# A nanobody against a TonB family protein

The site on this TonB family protein posed a mixed chemical problem. A strand offered backbone hydrogen bonds, nonpolar side chains lay around it, and a nearby loop carried a lysine. A binder had to cover this surface while compensating its polar groups for the water they lost. All structures and binding outcomes described here were computed, not measured.

Target sequence: MFRHSSARKAALGFALACAMAGCAPLSGAQHDAGGVTQKALLDFNSCAKPMYPESDLRERHQGTVALDFKVGQDGKVTASKVQHSSGFAGLDEAARVALEKCSFKPALKDGQPVEAWTVVQYVWTLG

Starting nanobody: EVQLVESGGGLVQPGGSLRLSCAASGRTFSFNFMGWYRQAPGKGRELVAGIFVSSGATGYADSVKGRFTISRDNAKNTLYLQMNSLRPEDTAVYYCAFESVSLPSGTYIFEDYWGQGTLVTVSS

This is the structural model for those sequences.
């Protein structure tokens, strides 16, 4: 059984993220009059690694799933759904369950954490 | 784009050792996770050992803990698997895979890049 231990990275470049807040928003992030809109930022080390479901692996199913994640004020995923299926429900579910464990630095509005939607894609490939 | 080439497989007696290497070539990427997988005949592919790149944290399948050691050489984009105290049940094709994460249009995309595999046979 794989367990990874990860330390959250401090969100360096906060000033750079503020400069980027004037760009097109990530899903659920928004700009406001009292501060800089900052999109939710993925902590790459916090995610579980999706494992190929046995039957999909045996059948050599491949494809890309797009997932919608609702990222709460604490940076945790509070809701998830399949935005666009890979074509195989097993692949979709495996990715959704693993990646909903990811943590984010939450989106900011007026310097305050807000709930926001973001999109994550997972490419299932066997090489 | 990115190509992974495994080497170091072969035939070895029980109790023996092998060191697998996985060299990445092509354009340089930021990888999130680097792992060794294996697939024995008639079985599914399983994750054997992995490294999370930013933290350096490692993990191992229970069947190989204490016998296998994963390591990497950041400067050469090379992943290693030192396999000691090999057993017949370790016989498999071993693959390396590196997971990239990118943000090309405001959407995070996770994608694995796979090597071709290298055969390890443990038999007396």
């Amino acid at each position: 059984m794989f367990r990874h231990s990860s330390a959250r990275k401090a969100a360096l470049g906060f000033a750079l993220a503020c400069a980027m807040a004037g760009c097109a928003p990530l899903s659920g992030a928004q700009h406001d009059a009292g501060g800089v809109t900052q999109k939710a930022l993925l902590d790459f080390n916090s995610c579980a690694k999706p494992m190929y479901p046995e039957s999909d692996l045996r059948e050599r199913h491949q494809g890309t799933v797009a997932l919608d994640f609702k990222v709460g004020q604490d940076g945790k995923v509070t809701a998830s759904k399949v935005q666009h299926s890979s074509g195989f429900a097993g692949l979709d579910e495996a990715a959704r369950v693993a990646l909903e464990k990811c943590s984010f630095k939450p989106a900011l509005k007026d310097g305050q954490p807000v709930e926001a939607w973001t999109v994550v894609q997972y490419v299932w490939t066997l090489g | 784009e990115v190509q992974l080439v495994e080497s170091g497989g072969g035939l070895v007696q029980p109790g023996g050792s092998l060191r697998l290497s996985c060299a990445a070539s092509g354009r340089t990427f930021s990888f999130n996770f680097m792992g060794w997988y294996r697939q024995a005949p008639g079985k599914g592919r399983e994750l054997v050992a992995g490294i999370f790149v930013s933290s350096g944290a490692t993990g191992y399948a229970d069947s190989v803990k204490g016998r296998f050691t994963i390591s990497r050489d950041n400067a050469k984009n090379t992943l290693y698997l030192q396999m000691n105290s090999l057993r017949p049940e370790d016989t498999a094709v071993y693959y390396c895979a590196f997971e990239s994460v990118s943000l090309p249009s405001g959407t995070y995309i996770f994608e694995d890049y796979w090597g071709q595999g290298t055969l390890v046979t443990v038999s007396s």

Numbering is sequential along each chain and follows no antibody scheme. Each variant was made from the best design so far.

## G106I

The binder's G106, in CDR3, had no steady contact with the target. Engineered into the starting design, G106I loosened predicted binding. Isoleucine only grazed target K39 and V119, while framework R45 gained contact with target L57. The branched residue may have restricted the loop for little return.

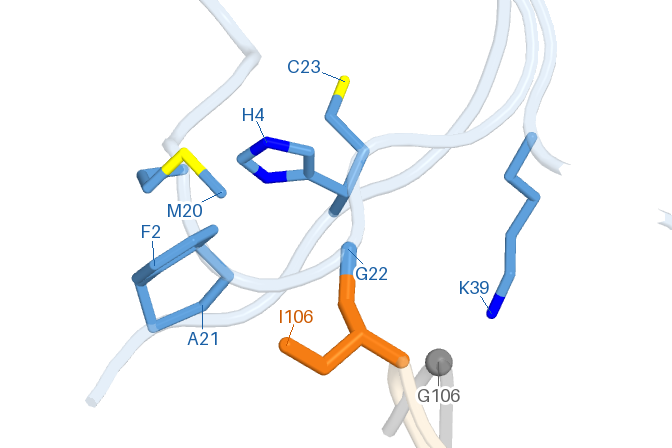
G106I near target K39, with the old side chain gray, the new one orange and target residues blue. The close-ups each come from a single predicted structure, whose polar contacts are dashed; some don't hold up in repeat predictions, and the text doesn't count them.

## F33Y

In CDR1, F33 rested against target K49. On replacement with tyrosine, predicted binding went up, and F33Y was carried forward. The ring still lay against K49, so the contacts did not explain the gain, though a hydroxyl may suit the polar surroundings of a lysine.

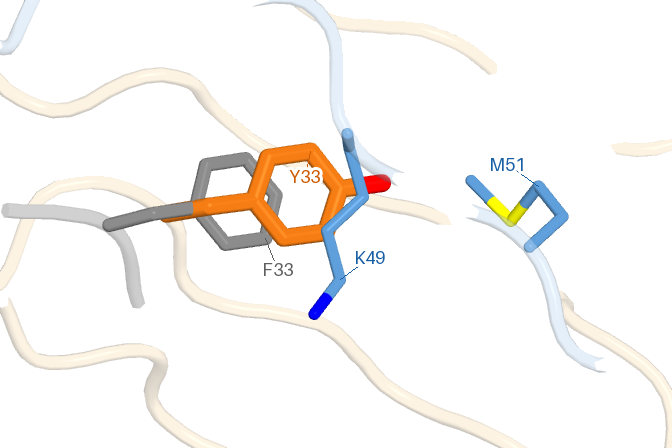
F33Y beside target K49 and M51.

## F110M

F110 in CDR3 nestled among target L42, C47, L99, V120 and Y122, its backbone paired with Q121 and V123. When F110M was introduced, modelled binding weakened. Methionine kept the backbone bonds but lost L42 and C47, and the pose shifted. A flexible chain probably filled this nonpolar pocket less well than a ring.

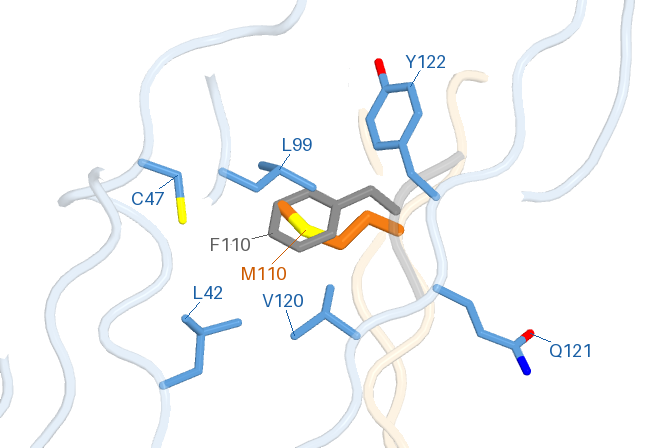
F110M among target L42, C47, L99, V120 and Y122.

## Y33F+F110W

This variant reverted the binder's Y33, beside target K49, and enlarged its pocket residue F110. With Y33F+F110W, predicted binding came out far weaker than for the best design so far. No reliable pose emerged. The reversion surrendered an earlier gain, and tryptophan may also have overfilled the pocket.

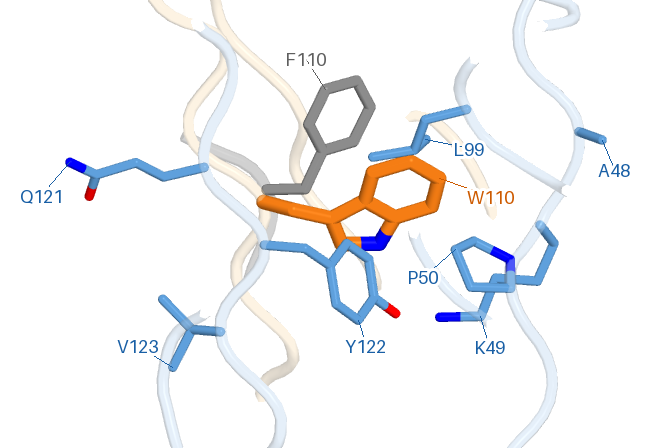
F110W laid onto the earlier pose, near target L99 and Y122.

## I109E+D112E

In CDR3, I109 touched target Q121, and D112 formed a salt bridge with target K49. Once both were glutamate, the binder's predicted hold loosened greatly. The complex could not be modelled with confidence. Losing a strand-favoring residue or lengthening the acid could have been responsible.

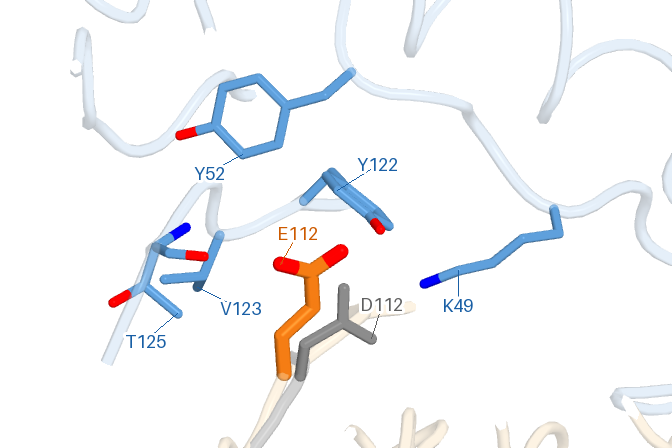
D112E laid onto the earlier pose, near target K49, Y122 and T125.

## Y33T

The ring of binder Y33 lay along target K49. Built into the best design so far, Y33T sharply loosened computed binding. The binder's placement became uncertain, plausibly because threonine was too short to cover the lysine's hydrocarbon stem.

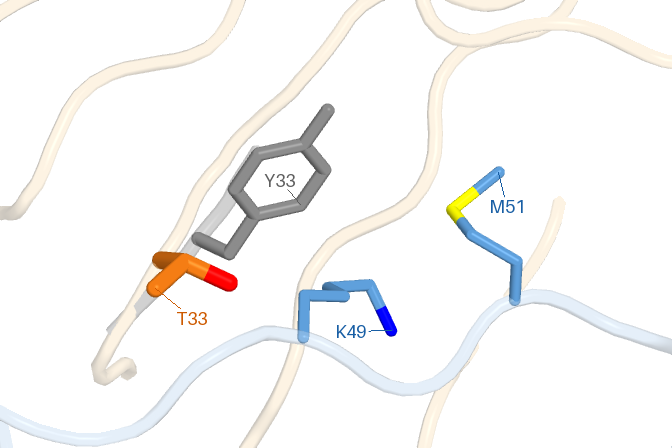
Y33T beside target K49 and M51.

## T107W

T107 in CDR3 sat against V119 and Q121 of the target strand. For T107W, predicted binding went down steeply, leaving no dependable pose. Small, beta-branched threonine suits an extended backbone, and a bulky indole may not have fitted alongside the strand.

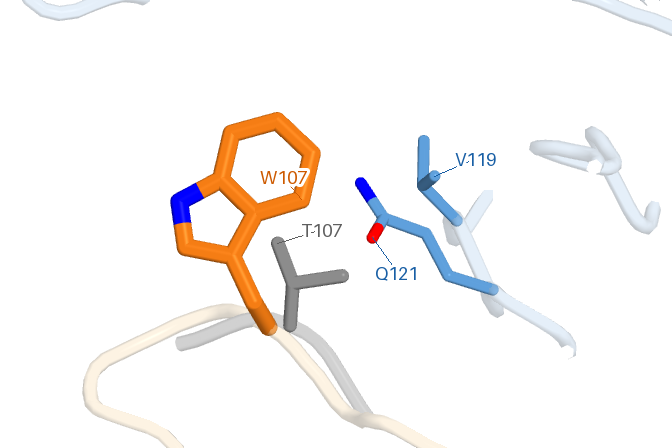
T107W superimposed on the earlier pose, with target V119 and Q121.

## I109P

The binder's I109 touched target Q121 and lay between two residues paired with the target backbone. When proline was introduced, binding was predicted to weaken greatly. No trustworthy arrangement was found. Proline lacks an amide hydrogen and constrains the backbone, so it probably distorted the pairing segment.

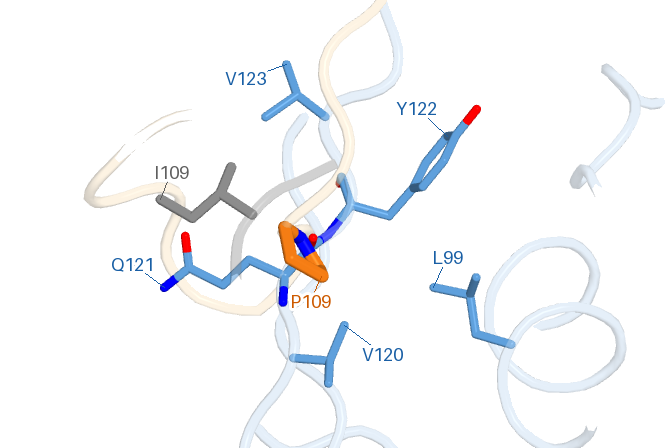
I109P laid onto the earlier pose, near target V120, Q121 and Y122.

## Y108W

Y108 in CDR3 contacted target L42 and F44, hydrogen-bonded to the L42 backbone, and paired its own backbone with Q121. With Y108W, modelled binding came out much weaker. The pose was unresolved. Tryptophan remained aromatic, but presumably could not reproduce the fit and hydrogen bond of the phenol.

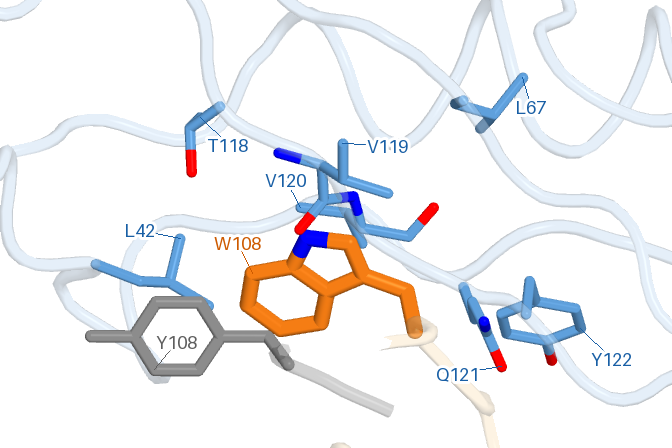
Y108W superimposed on the earlier pose, near target L42, V120 and Q121.

## N32V+Y108I

N32 in CDR1 touched target F44, while binder Y108 met both F44 and L42. With N32V+Y108I present, the expected hold loosened greatly. In a shifted pose, valine still touched F44. Isoleucine contacted target L42 and V120 and paired with V119 and Q121, but lacked the F44 contact and the hydrogen bond to L42. Those losses may have mattered, though neither replacement was tested alone.

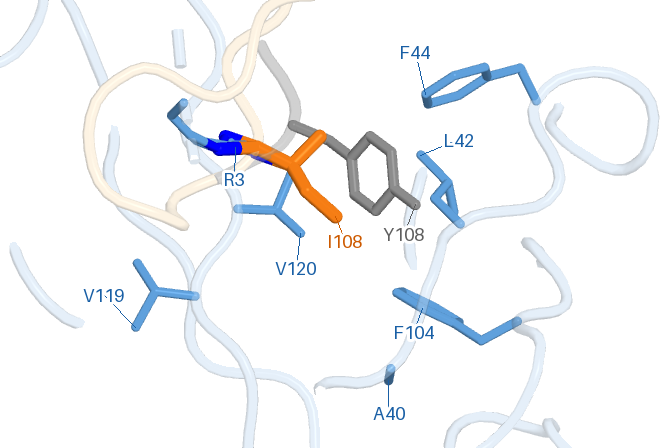
Y108I among target L42, F44, V119 and V120.

## Y108R

The binder's Y108 offered target L42 both a nonpolar face and a hydrogen bond. Engineered into the best design so far, Y108R loosened predicted binding severely. No clear pose remained. Arginine can donate hydrogen bonds, but its charge and flexibility probably suited this nonpolar patch poorly.

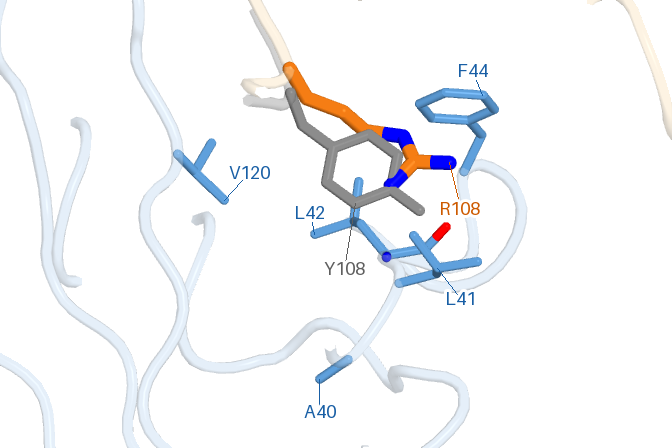
Y108R near target L41, L42, F44 and V120.

## S54G+F110L

S54 in CDR2 touched and hydrogen-bonded to target N45, and binder F110 occupied the pocket. For S54G+F110L, computed binding fell a long way. The binder could not be placed reliably. Glycine removed a hydroxyl and leucine offered less surface than phenylalanine, and either could have contributed.

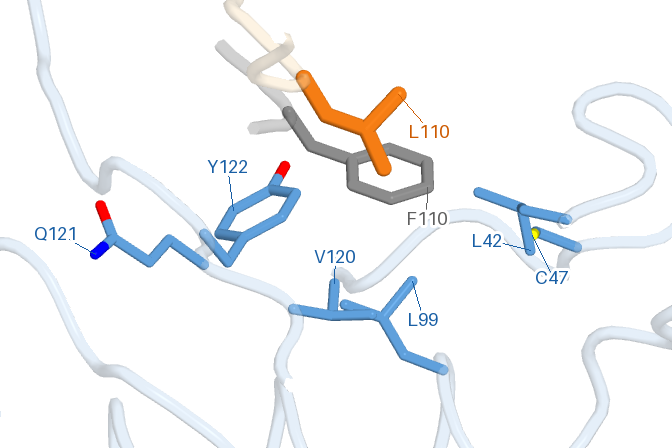
F110L laid onto the earlier pose, among target L42, C47, L99 and Y122.

## Y33E+S54A

Binder Y33 and S54 met the same target loop, at K49 and N45 respectively. When Y33E+S54A was introduced, predicted binding weakened greatly, and no credible pose resulted. Any attraction between glutamate and lysine apparently failed to offset the combined loss of the ring and the serine hydroxyl.

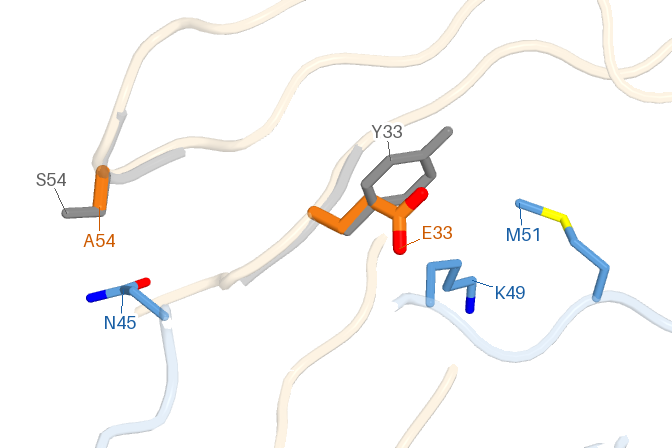
Y33E+S54A superimposed on the earlier pose, with target N45, K49 and M51.

## Y108E

The binder's Y108 lay against target L42 and F44. With Y108E, binding was computed to be far weaker than for the best design so far. The geometry was left uncertain. A carboxylate cannot donate a hydrogen bond as tyrosine can, and was probably costly to bury here.

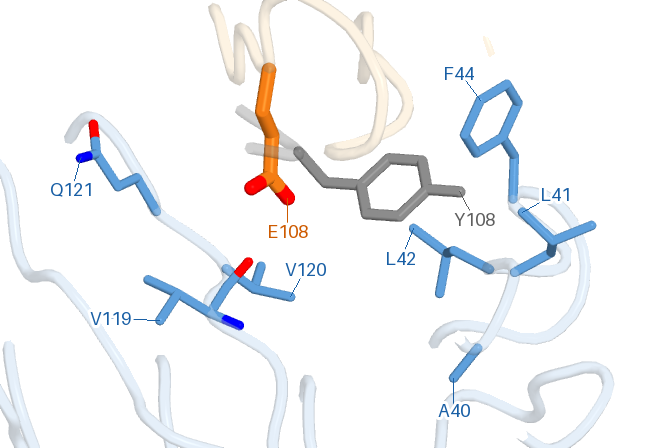
Y108E laid onto the earlier pose, near target L42, F44 and V120.

## F110V

Binder F110 spanned the target pocket from L42 to Y122. Once valine took its place, the modelled hold loosened greatly. Backbone pairing survived, but of the pocket contacts only Y122 remained. The pose shifted: binder L47 left target M51, while binder F52 reached N45 and Y108 gained a backbone bond to V119. Pairing evidently could not compensate for an underfilled pocket.

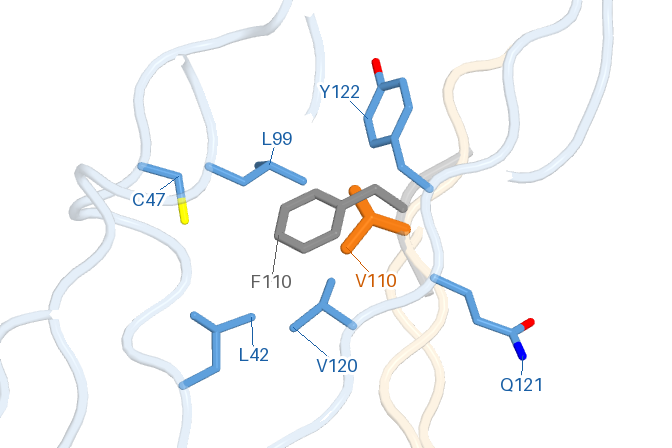
F110V among target L42, C47, L99, V120 and Y122.

## N32Y+D112M

Binder N32 touched target F44, and binder D112 formed a salt bridge with K49. Engineered in together, N32Y+D112M tightened predicted binding, and both were carried forward. Y32 lay against F44, while M112 only brushed target K49, Y122, V123 and T125. Framework Y37 gained a hydrogen bond to K49, and E99 in CDR3 gained one to Y122.

Tyrosine may have covered F44 better, and D112 may have been dispensable because E99 already paired with the lysine. Neither replacement could be credited separately.

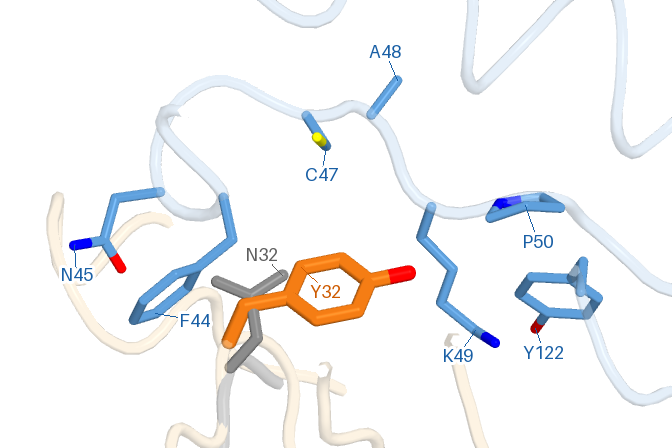
N32Y near target F44, N45 and K49.

## E99I+F110M

Binder E99 lay against target K49, formed a salt bridge with it and hydrogen-bonded to Y122, while F110 filled the pocket. For E99I+F110M, predicted binding dropped steeply. Isoleucine still touched K49 but made neither polar bond, and methionine missed L42. New contacts from binder Y32 to the target's A48 backbone and from binder Y108 to L41 did not compensate. F110M had already been unfavorable alone, and depriving K49 of its remaining acidic partner probably added to the cost.

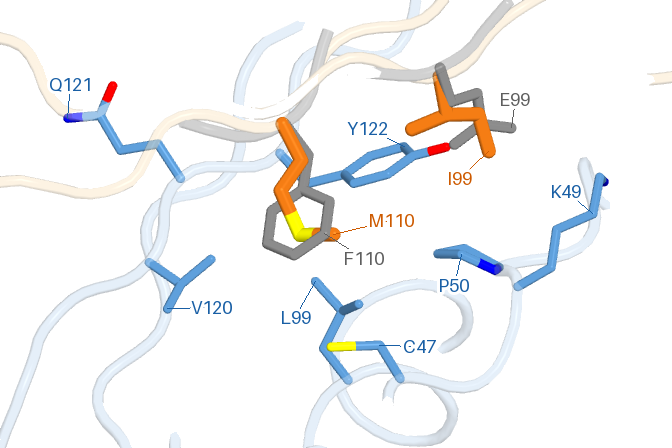
E99I+F110M near target C47, K49, L99 and Y122.

## The resulting design

The best design overall carried N32Y+F33Y+D112M. It was predicted to bind far better than the start, with a confidently modelled interface.

Final sequence: EVQLVESGGGLVQPGGSLRLSCAASGRTFSFYYMGWYRQAPGKGRELVAGIFVSSGATGYADSVKGRFTISRDNAKNTLYLQMNSLRPEDTAVYYCAFESVSLPSGTYIFEMYWGQGTLVTVSS

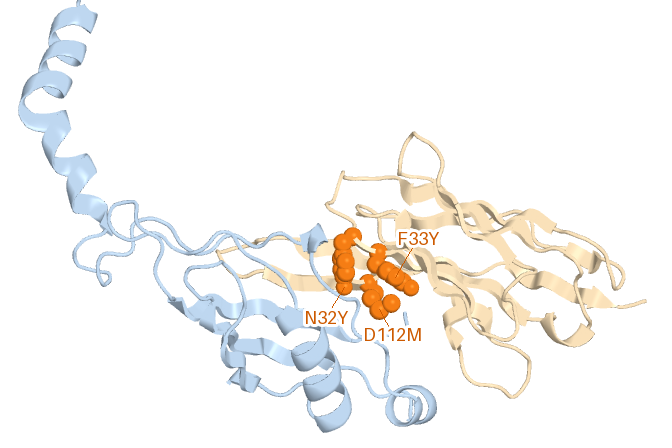
The final complex, with the target pale blue, the binder pale orange and the side chains of Y32, Y33 and M112 as orange spheres.

## What the target asked of a binder

The predictions favored a CDR3 paired with the target backbone at Q121 and V123 and anchored by two aromatic residues. Tyrosine at binder position 108 combined nonpolar contact with a hydrogen bond to target L42, and phenylalanine at 110 filled the neighboring pocket. Every variant that changed either fared worse. Beta-branched T107 and I109 suited the same segment.

Around target K49, the predictions favored tyrosine at binder position 33, an acid at 99 and a hydrogen bond from Y37. Tyrosine at 32, against target F44, and methionine at 112 were favored as a pair. They argued against isoleucine at 106, tryptophan at 107, charge at 108, proline at 109, a smaller side chain at 110 and loss of the ring at 33.